# Editing a minibinder against a bacterial response regulatory domain

Target, a response regulatory domain-containing protein from candidate-phyla bacteria (possibly just one domain of it): MRIQRILIVDDSLVIRDVLREFLRGRYEIDTAANASQALAAFARRSPDLILLDIRMPGVDGLSLLRSFRDTGMQVPIFVMTGYASLEVARDALDSGATAYLPKPFDLRHLDRLIADALGTAEVQPTA

Starting design, a 64-residue minibinder: MSKKEKLQEKWQQFILVLQLLEYIGSPLAEEFKKFKEYSEKNFEKDIEEIIKKIEEYLELLKNQ

Backbone model:
Amino acid sequence: MRIQRILIVDDSLVIRDVLREFLRGRYEIDTAANASQALAAFARRSPDLILLDIRMPGVDGLSLLRSFRDTGMQVPIFVMTGYASLEVARDALDSGATAYLPKPFDLRHLDRLIADALGTAEVQPTA
Amino acid sequence: MSKKEKLQEKWQQFILVLQLLEYIGSPLAEEFKKFKEYSEKNFEKDIEEIIKKIEEYLELLKNQ
Repeated sequence: MRIQRILIVDDSLVIRDVLREFLRGRYEIDTAANASQALAAFARRSPDLILLDIRMPGVDGLSLLRSFRDTGMQVPIFVMTGYASLEVARDALDSGATAYLPKPFDLRHLDRLIADALGTAEVQPTA
Repeated sequence: MSKKEKLQEKWQQFILVLQLLEYIGSPLAEEFKKFKEYSEKNFEKDIEEIIKKIEEYLELLKNQ
């Protein structure tokens, strides 16, 4: 069984470092601080799952989500946000997000969600 | 950014960091947990001091 790859997109160094340290050893971790870095990272090595912060400066995070989906990829994308609402959750899911994670989330719950998505990824595509 | 919005941002970071420290068994977890409990009881009274202390804690961890 090959080690699976997760791309973490968040403009906060603290958030990227926490997630990398928590998940490393079980997954191979790539990080990106902005949309340009995220697209470049994706082009270099396709991830098996993406954690995406939609509240990054200068970027409509839902537009980045749609850009990933426009490539035809079916990779699970979990959306993270510091501002939770039913409207934000609905917009993220309508744009193709696999899950919605208001910050701060429980790290062990995140771990279970990732394992479930990577073990059941073929059942969630809505393309 | 208002003080309340800044606290929310820093608090989110702090809580995630605390969870990581607990997961790896760091001796710092106990200190952070005590600060969390203090902050929850004194949030409105000490908002600026709480923000400043969180920033100090997060800065210390950058060197690890």

The target site combines a largely hydrophobic helical face, including Val14, Ile15, Val18 and Phe22, with loops around Gly82 and from Lys103 to Leu107. The binder meets it mainly through helix 1, where Gln8, Gln12, Gln13 and Gln19 form hydrogen bonds alongside a row of nonpolar side chains. All structures and outcomes here are computed, and none has been checked by experiment.

Each variant is made from the running best and compared with it. Edits are carried forward only when a variant takes its place.

## Tyr23 to Val

This edit is predicted to weaken binding. Binder position 23, in helix 1, touches target Phe22 with either side chain, but the small, branched valine probably covers that ring less well.

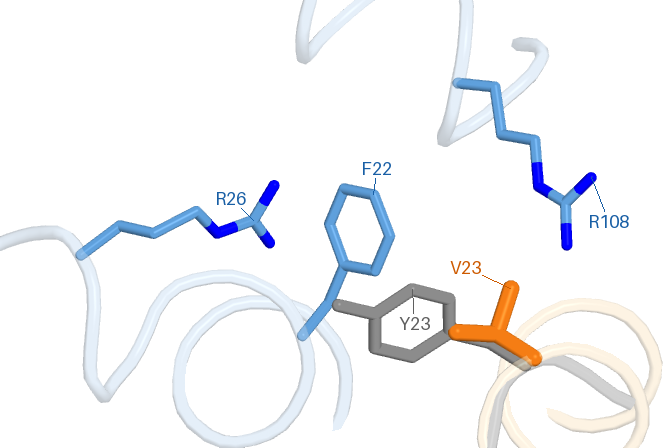
Tyr23 to Val, with the old side chain in gray, the new one in orange, and target Phe22, Arg26 and Arg108 in blue. In every panel, a dashed line is a polar contact in that particular model; the description keeps to bonds found in a majority of the models.

## Ile15 to Trp and Tyr23 to Phe

The pair gives a predicted loss, and the variant cannot be placed reliably on the target. Binder Ile15, in helix 1, had rested against target Pro104. Tryptophan may be too bulky there, although neither edit can be singled out.

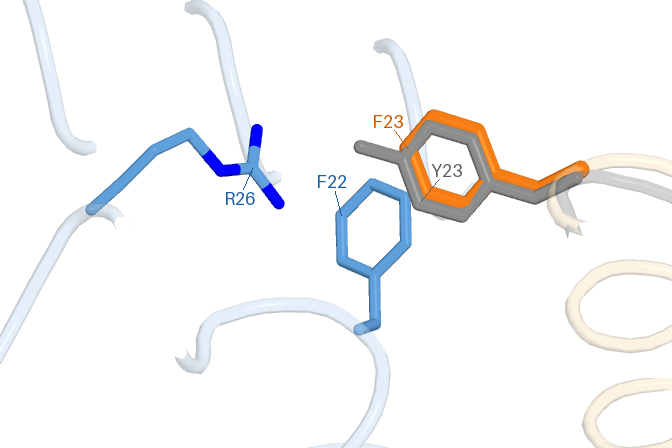
Tyr23 to Phe, with target Phe22 and Arg26.

## Gln12 to Thr

This edit is predicted to strengthen binding greatly. Threonine gives up glutamine's hydrogen bond to the backbone of target Gly82 but stays against target Lys103 and Pro104.

Nearby, binder Gln8 moves its hydrogen bond from the Gly82 backbone to that of Lys103, while still touching Gly82, and binder Glu5 reaches target Tyr83. The shorter side chain may let helix 1 settle better against these loops, outweighing the lost bond. This variant becomes the running best.

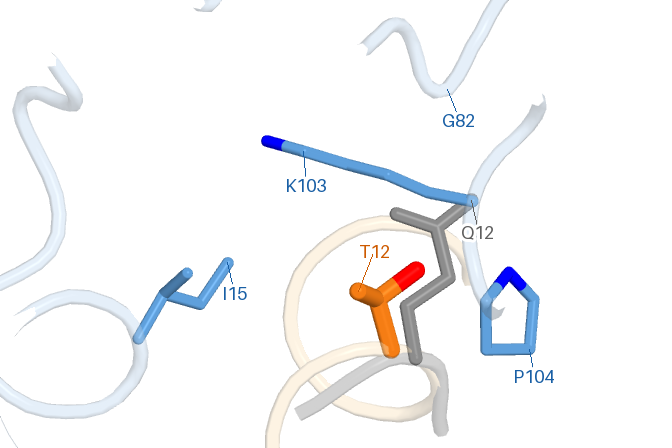
Gln12 to Thr, with target Ile15, Gly82, Lys103 and Pro104.

## Leu16 to Met and Tyr23 to Phe

Together these edits bring a predicted loss. In the middle of helix 1, methionine keeps leucine's contacts with target Ile15, Phe105 and Leu107 and adds Pro104. Phenylalanine stays against target Phe22, while binder Gln8 loses touch with target Gly82. These small shifts do not clearly explain the result.

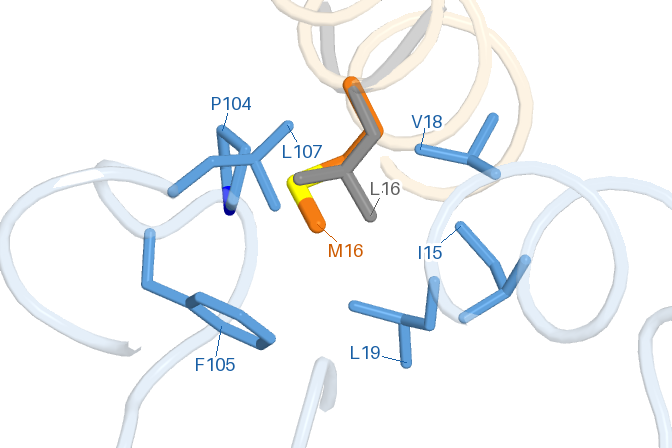
Leu16 to Met, with target Ile15, Val18, Leu19, Pro104, Phe105 and Leu107.

## Tyr23 to Met

A large predicted loss follows. Methionine keeps target Phe22 and also reaches Leu107 and Arg108, so touching more residues is no guarantee of a better design. A flexible chain may be a poor substitute for a flat ring here.

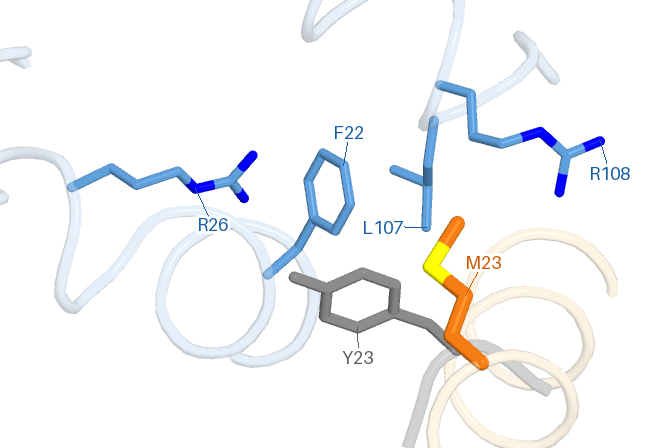
Tyr23 to Met, with target Phe22, Arg26, Leu107 and Arg108.

## Tyr23 to Phe and Lys62 to Leu

This pair is predicted to weaken binding sharply. Position 23 still meets target Phe22, and position 62, in binder helix 3, has no lasting target contact before or after. The contacts leave the loss unexplained.

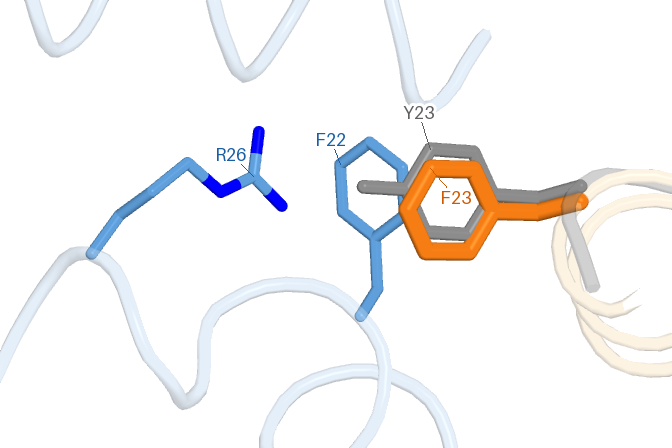
Tyr23 to Phe, with target Phe22 and Arg26.

## Thr12 to Asp

Aspartate is predicted to weaken binding. It stays beside target Lys103 but loses Pro104, and binder Gln8 loses its contact with target Gly82 and its hydrogen bond to the Lys103 backbone. Despite the nearby positive lysine, a carboxylate seems less suitable than threonine, whose methyl group can lie against a proline ring.

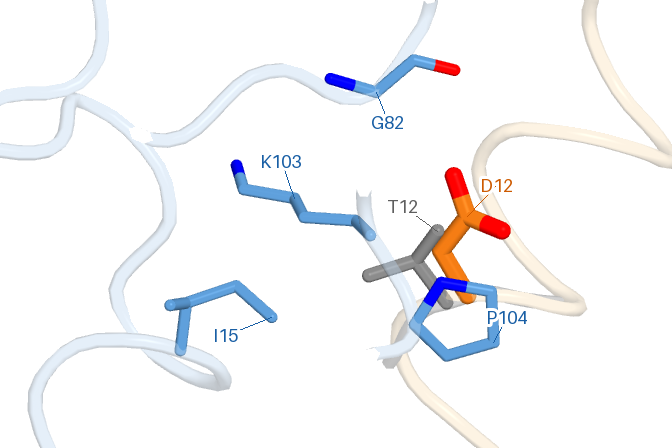
Thr12 to Asp, with target Ile15, Gly82, Lys103 and Pro104.

## Tyr23 to Ile

The predicted loss is large. Like methionine, isoleucine keeps target Phe22 and adds Leu107 and Arg108. With valine also faring poorly, hydrophobicity alone appears insufficient at this position.

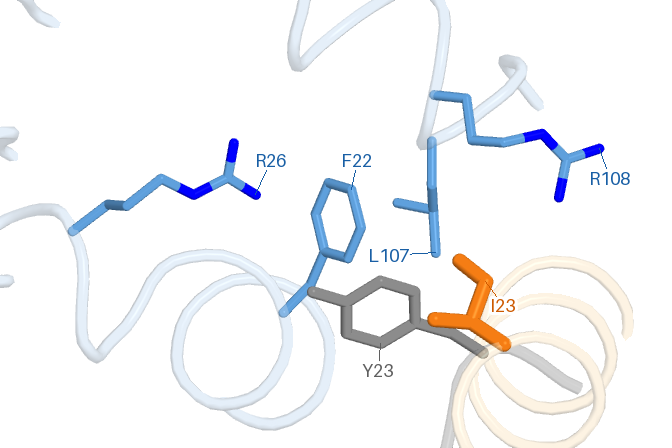
Tyr23 to Ile, with target Phe22, Arg26, Leu107 and Arg108.

## Ile15 to Leu

This swap is predicted to weaken binding greatly. Leucine still touches target Pro104, which binder Leu16 now reaches too. However, binder Glu5 leaves target Tyr83, and binder Gln8 loses its hold on target Gly82 and Lys103. The two side chains are isomers, so branching may affect how the helix sits.

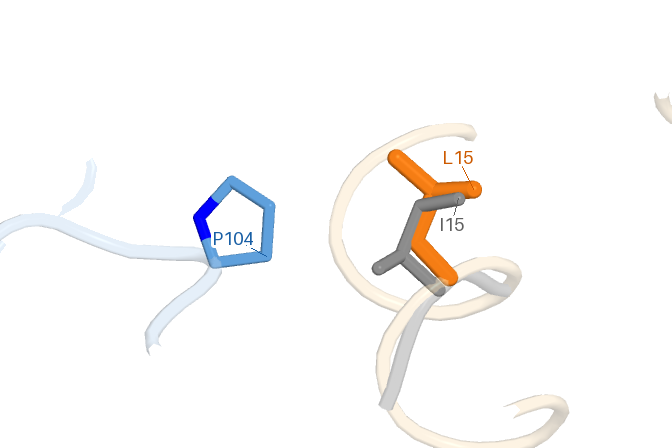
Ile15 to Leu, with target Pro104.

## Leu16 to Arg

Arginine brings a large predicted loss, with no dependable model of the complex. Leucine had nestled among target Ile15, Phe105 and Leu107, and burying a charge in that hydrophobic patch is probably costly.

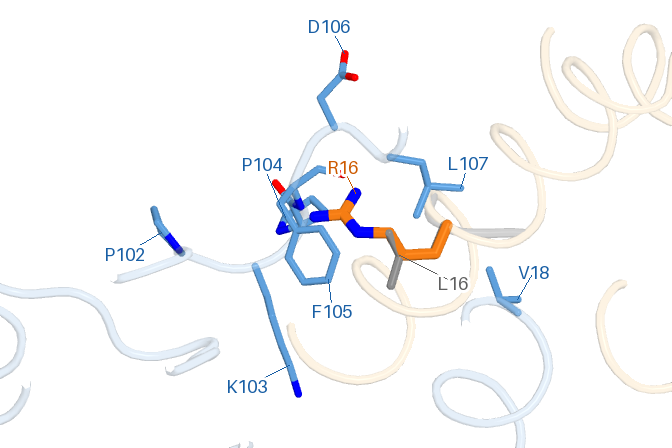
Leu16 to Arg, laid onto the earlier design's pose, with target Val18 and Pro102 through Leu107.

## Glu5 to Ala and Leu58 to Phe

These edits are predicted to weaken binding substantially. Alanine, early in helix 1, drops the contact with target Tyr83, and binder Gln8 again loses target Gly82 and Lys103. In helix 3, phenylalanine presses against target Val14, which leucine only grazed. Either edit could be responsible.

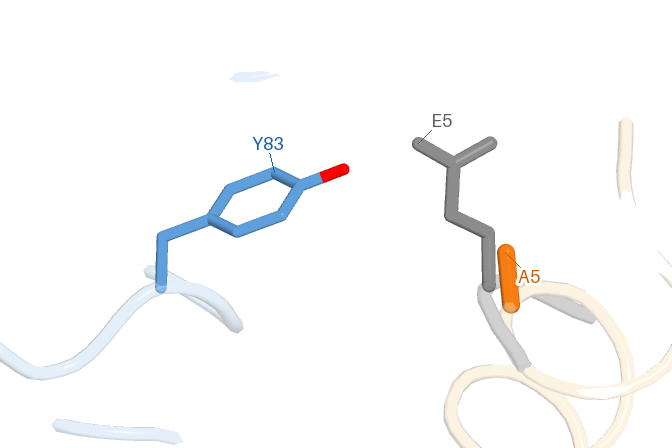
Glu5 to Ala, with target Tyr83.

## Leu20 to Val and Leu58 to Ile

The result is a large predicted loss. In helix 1, valine keeps target Val18 and Glu21 but no longer reaches Phe22. Isoleucine makes fuller contact with target Val14, and binder Leu16 picks up target Val18. Shortening position 20 is a plausible cause, but it is not tested alone.

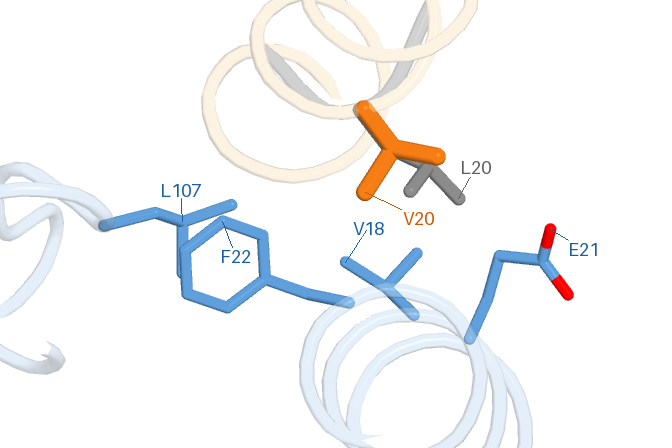
Leu20 to Val, with target Val18, Glu21, Phe22 and Leu107.

## Thr12 to Gln and Tyr23 to Phe

This combination is predicted to weaken binding greatly. Glutamine touches target Gly82 again, and binder Gln8 returns its hydrogen bond from the Lys103 backbone to that of Gly82. Phenylalanine remains against target Phe22. The loss fits with undoing the earlier threonine gain, though both edits may contribute.

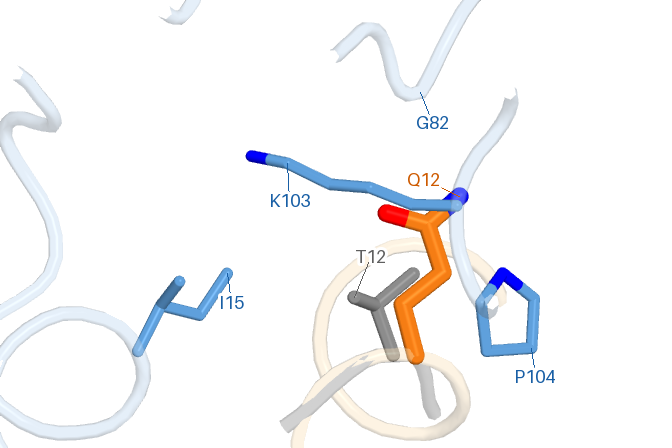
Thr12 to Gln, with target Ile15, Gly82, Lys103 and Pro104.

## Gln8 to Arg

Here there is a predicted loss. Arginine lies against target Gly82 and Tyr83 but lacks glutamine's hydrogen bond to the Lys103 backbone, and binder Glu5 loses Tyr83. A shorter, neutral amide seems better suited to this exposed backbone.

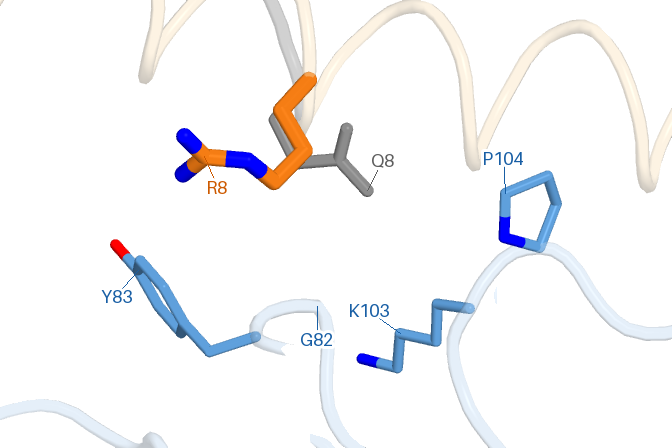
Gln8 to Arg, with target Gly82, Tyr83, Lys103 and Pro104.

## Leu16 to Met and Leu61 to Phe

This pair yields a predicted gain. Methionine again adds target Pro104 to its contacts with Ile15, Phe105 and Leu107. In helix 3, phenylalanine reaches target Val18, where leucine had no persistent contact. Binder Gln8 shifts its hydrogen bond back to target Gly82, so the Lys103 bond is evidently dispensable.

Wider hydrophobic coverage may explain the gain. Methionine also appeared in a losing pair, which hints at a role for Phe61, but neither edit is tested alone. Both are carried into the new running best.

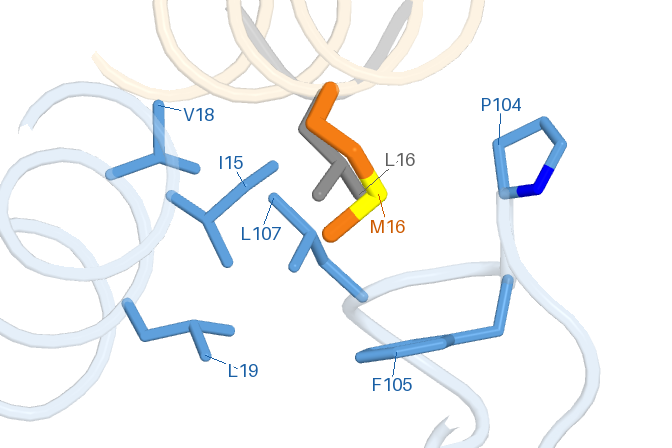
Leu16 to Met, with target Ile15, Val18, Leu19, Pro104, Phe105 and Leu107.

## Gln13 to Tyr and Leu20 to Phe

These helix 1 edits are predicted to weaken binding sharply. Tyrosine stays near target Ser12, Val14 and Ile15 but loses glutamine's hydrogen bond to Ser12. Phenylalanine keeps target Glu21 and Phe22 but loses Val18, and binder Gln8 no longer bonds to target Gly82. Either ring may be too bulky.

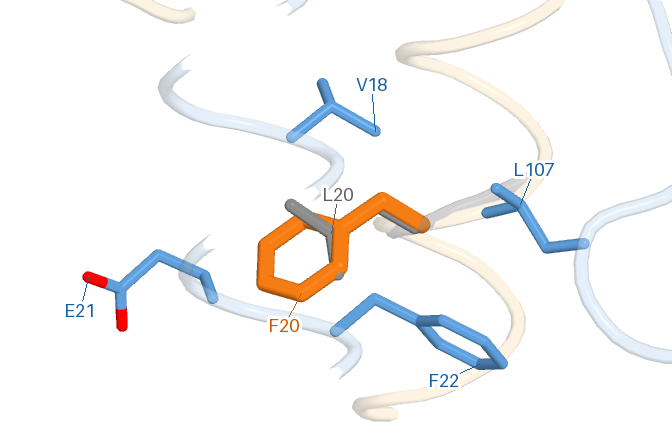
Leu20 to Phe, with target Val18, Glu21, Phe22 and Leu107.

## Tyr23 to Phe

Predicted binding is essentially unchanged, and the running best keeps tyrosine. Phenylalanine holds the contact with target Phe22, while binder Gln19 adds one with target Asp106. The ring therefore seems to matter more than the hydroxyl. Earlier losses involving this edit may stem from its partners, although those variants had different backgrounds.

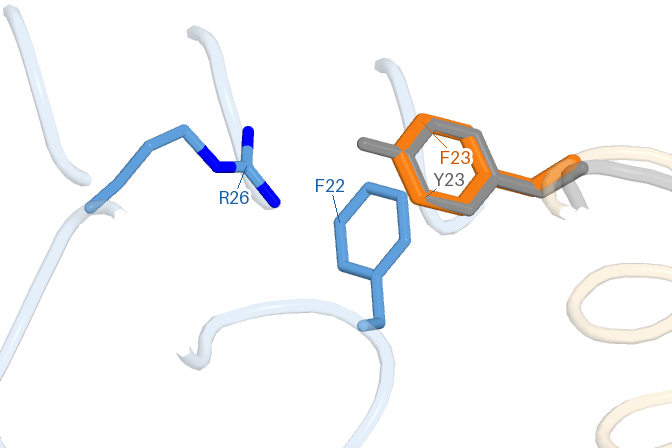
Tyr23 to Phe, with target Phe22 and Arg26.

## The resulting design

The best design overall carries Gln12 to Thr, Leu16 to Met and Leu61 to Phe. It shows a large predicted gain over the start, and its interface is modelled with confidence.

Final sequence: MSKKEKLQEKWTQFIMVLQLLEYIGSPLAEEFKKFKEYSEKNFEKDIEEIIKKIEEYLELFKNQ

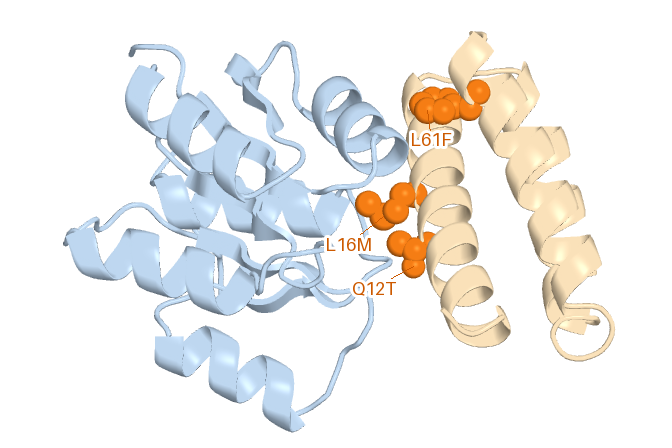
The final complex, with the target in pale blue, the binder in pale orange, and side chains that differ from the start as orange spheres.

## What this target wants

The predictions favor a helix with closely fitted hydrophobic side chains. Binder Ile15 meets target Pro104, Met16 fills the patch around target Phe105 and Leu107, and Val17 and Leu20 cover target Val18. Position 23 does best with an aromatic ring against target Phe22. Phe61 extends the interface from helix 3, with support only in combination with Met16.

Beside target Lys103 and Pro104, the predictions favor a small, uncharged threonine at position 12, the clearest single gain. Binder Gln8, Gln13 and Gln19 supply hydrogen bonds to the target's Gly82 backbone, Ser12, and the Phe105 and Leu107 backbone, respectively.

They disfavor arginine at binder positions 8 and 16, aspartate or glutamine at 12, leucine at 15, and valine, isoleucine or methionine at 23. Shrinking or enlarging Leu20 also looks risky, though only paired edits test it. Against this target, the shape and chemistry of a side chain appear to matter more than how many residues it touches.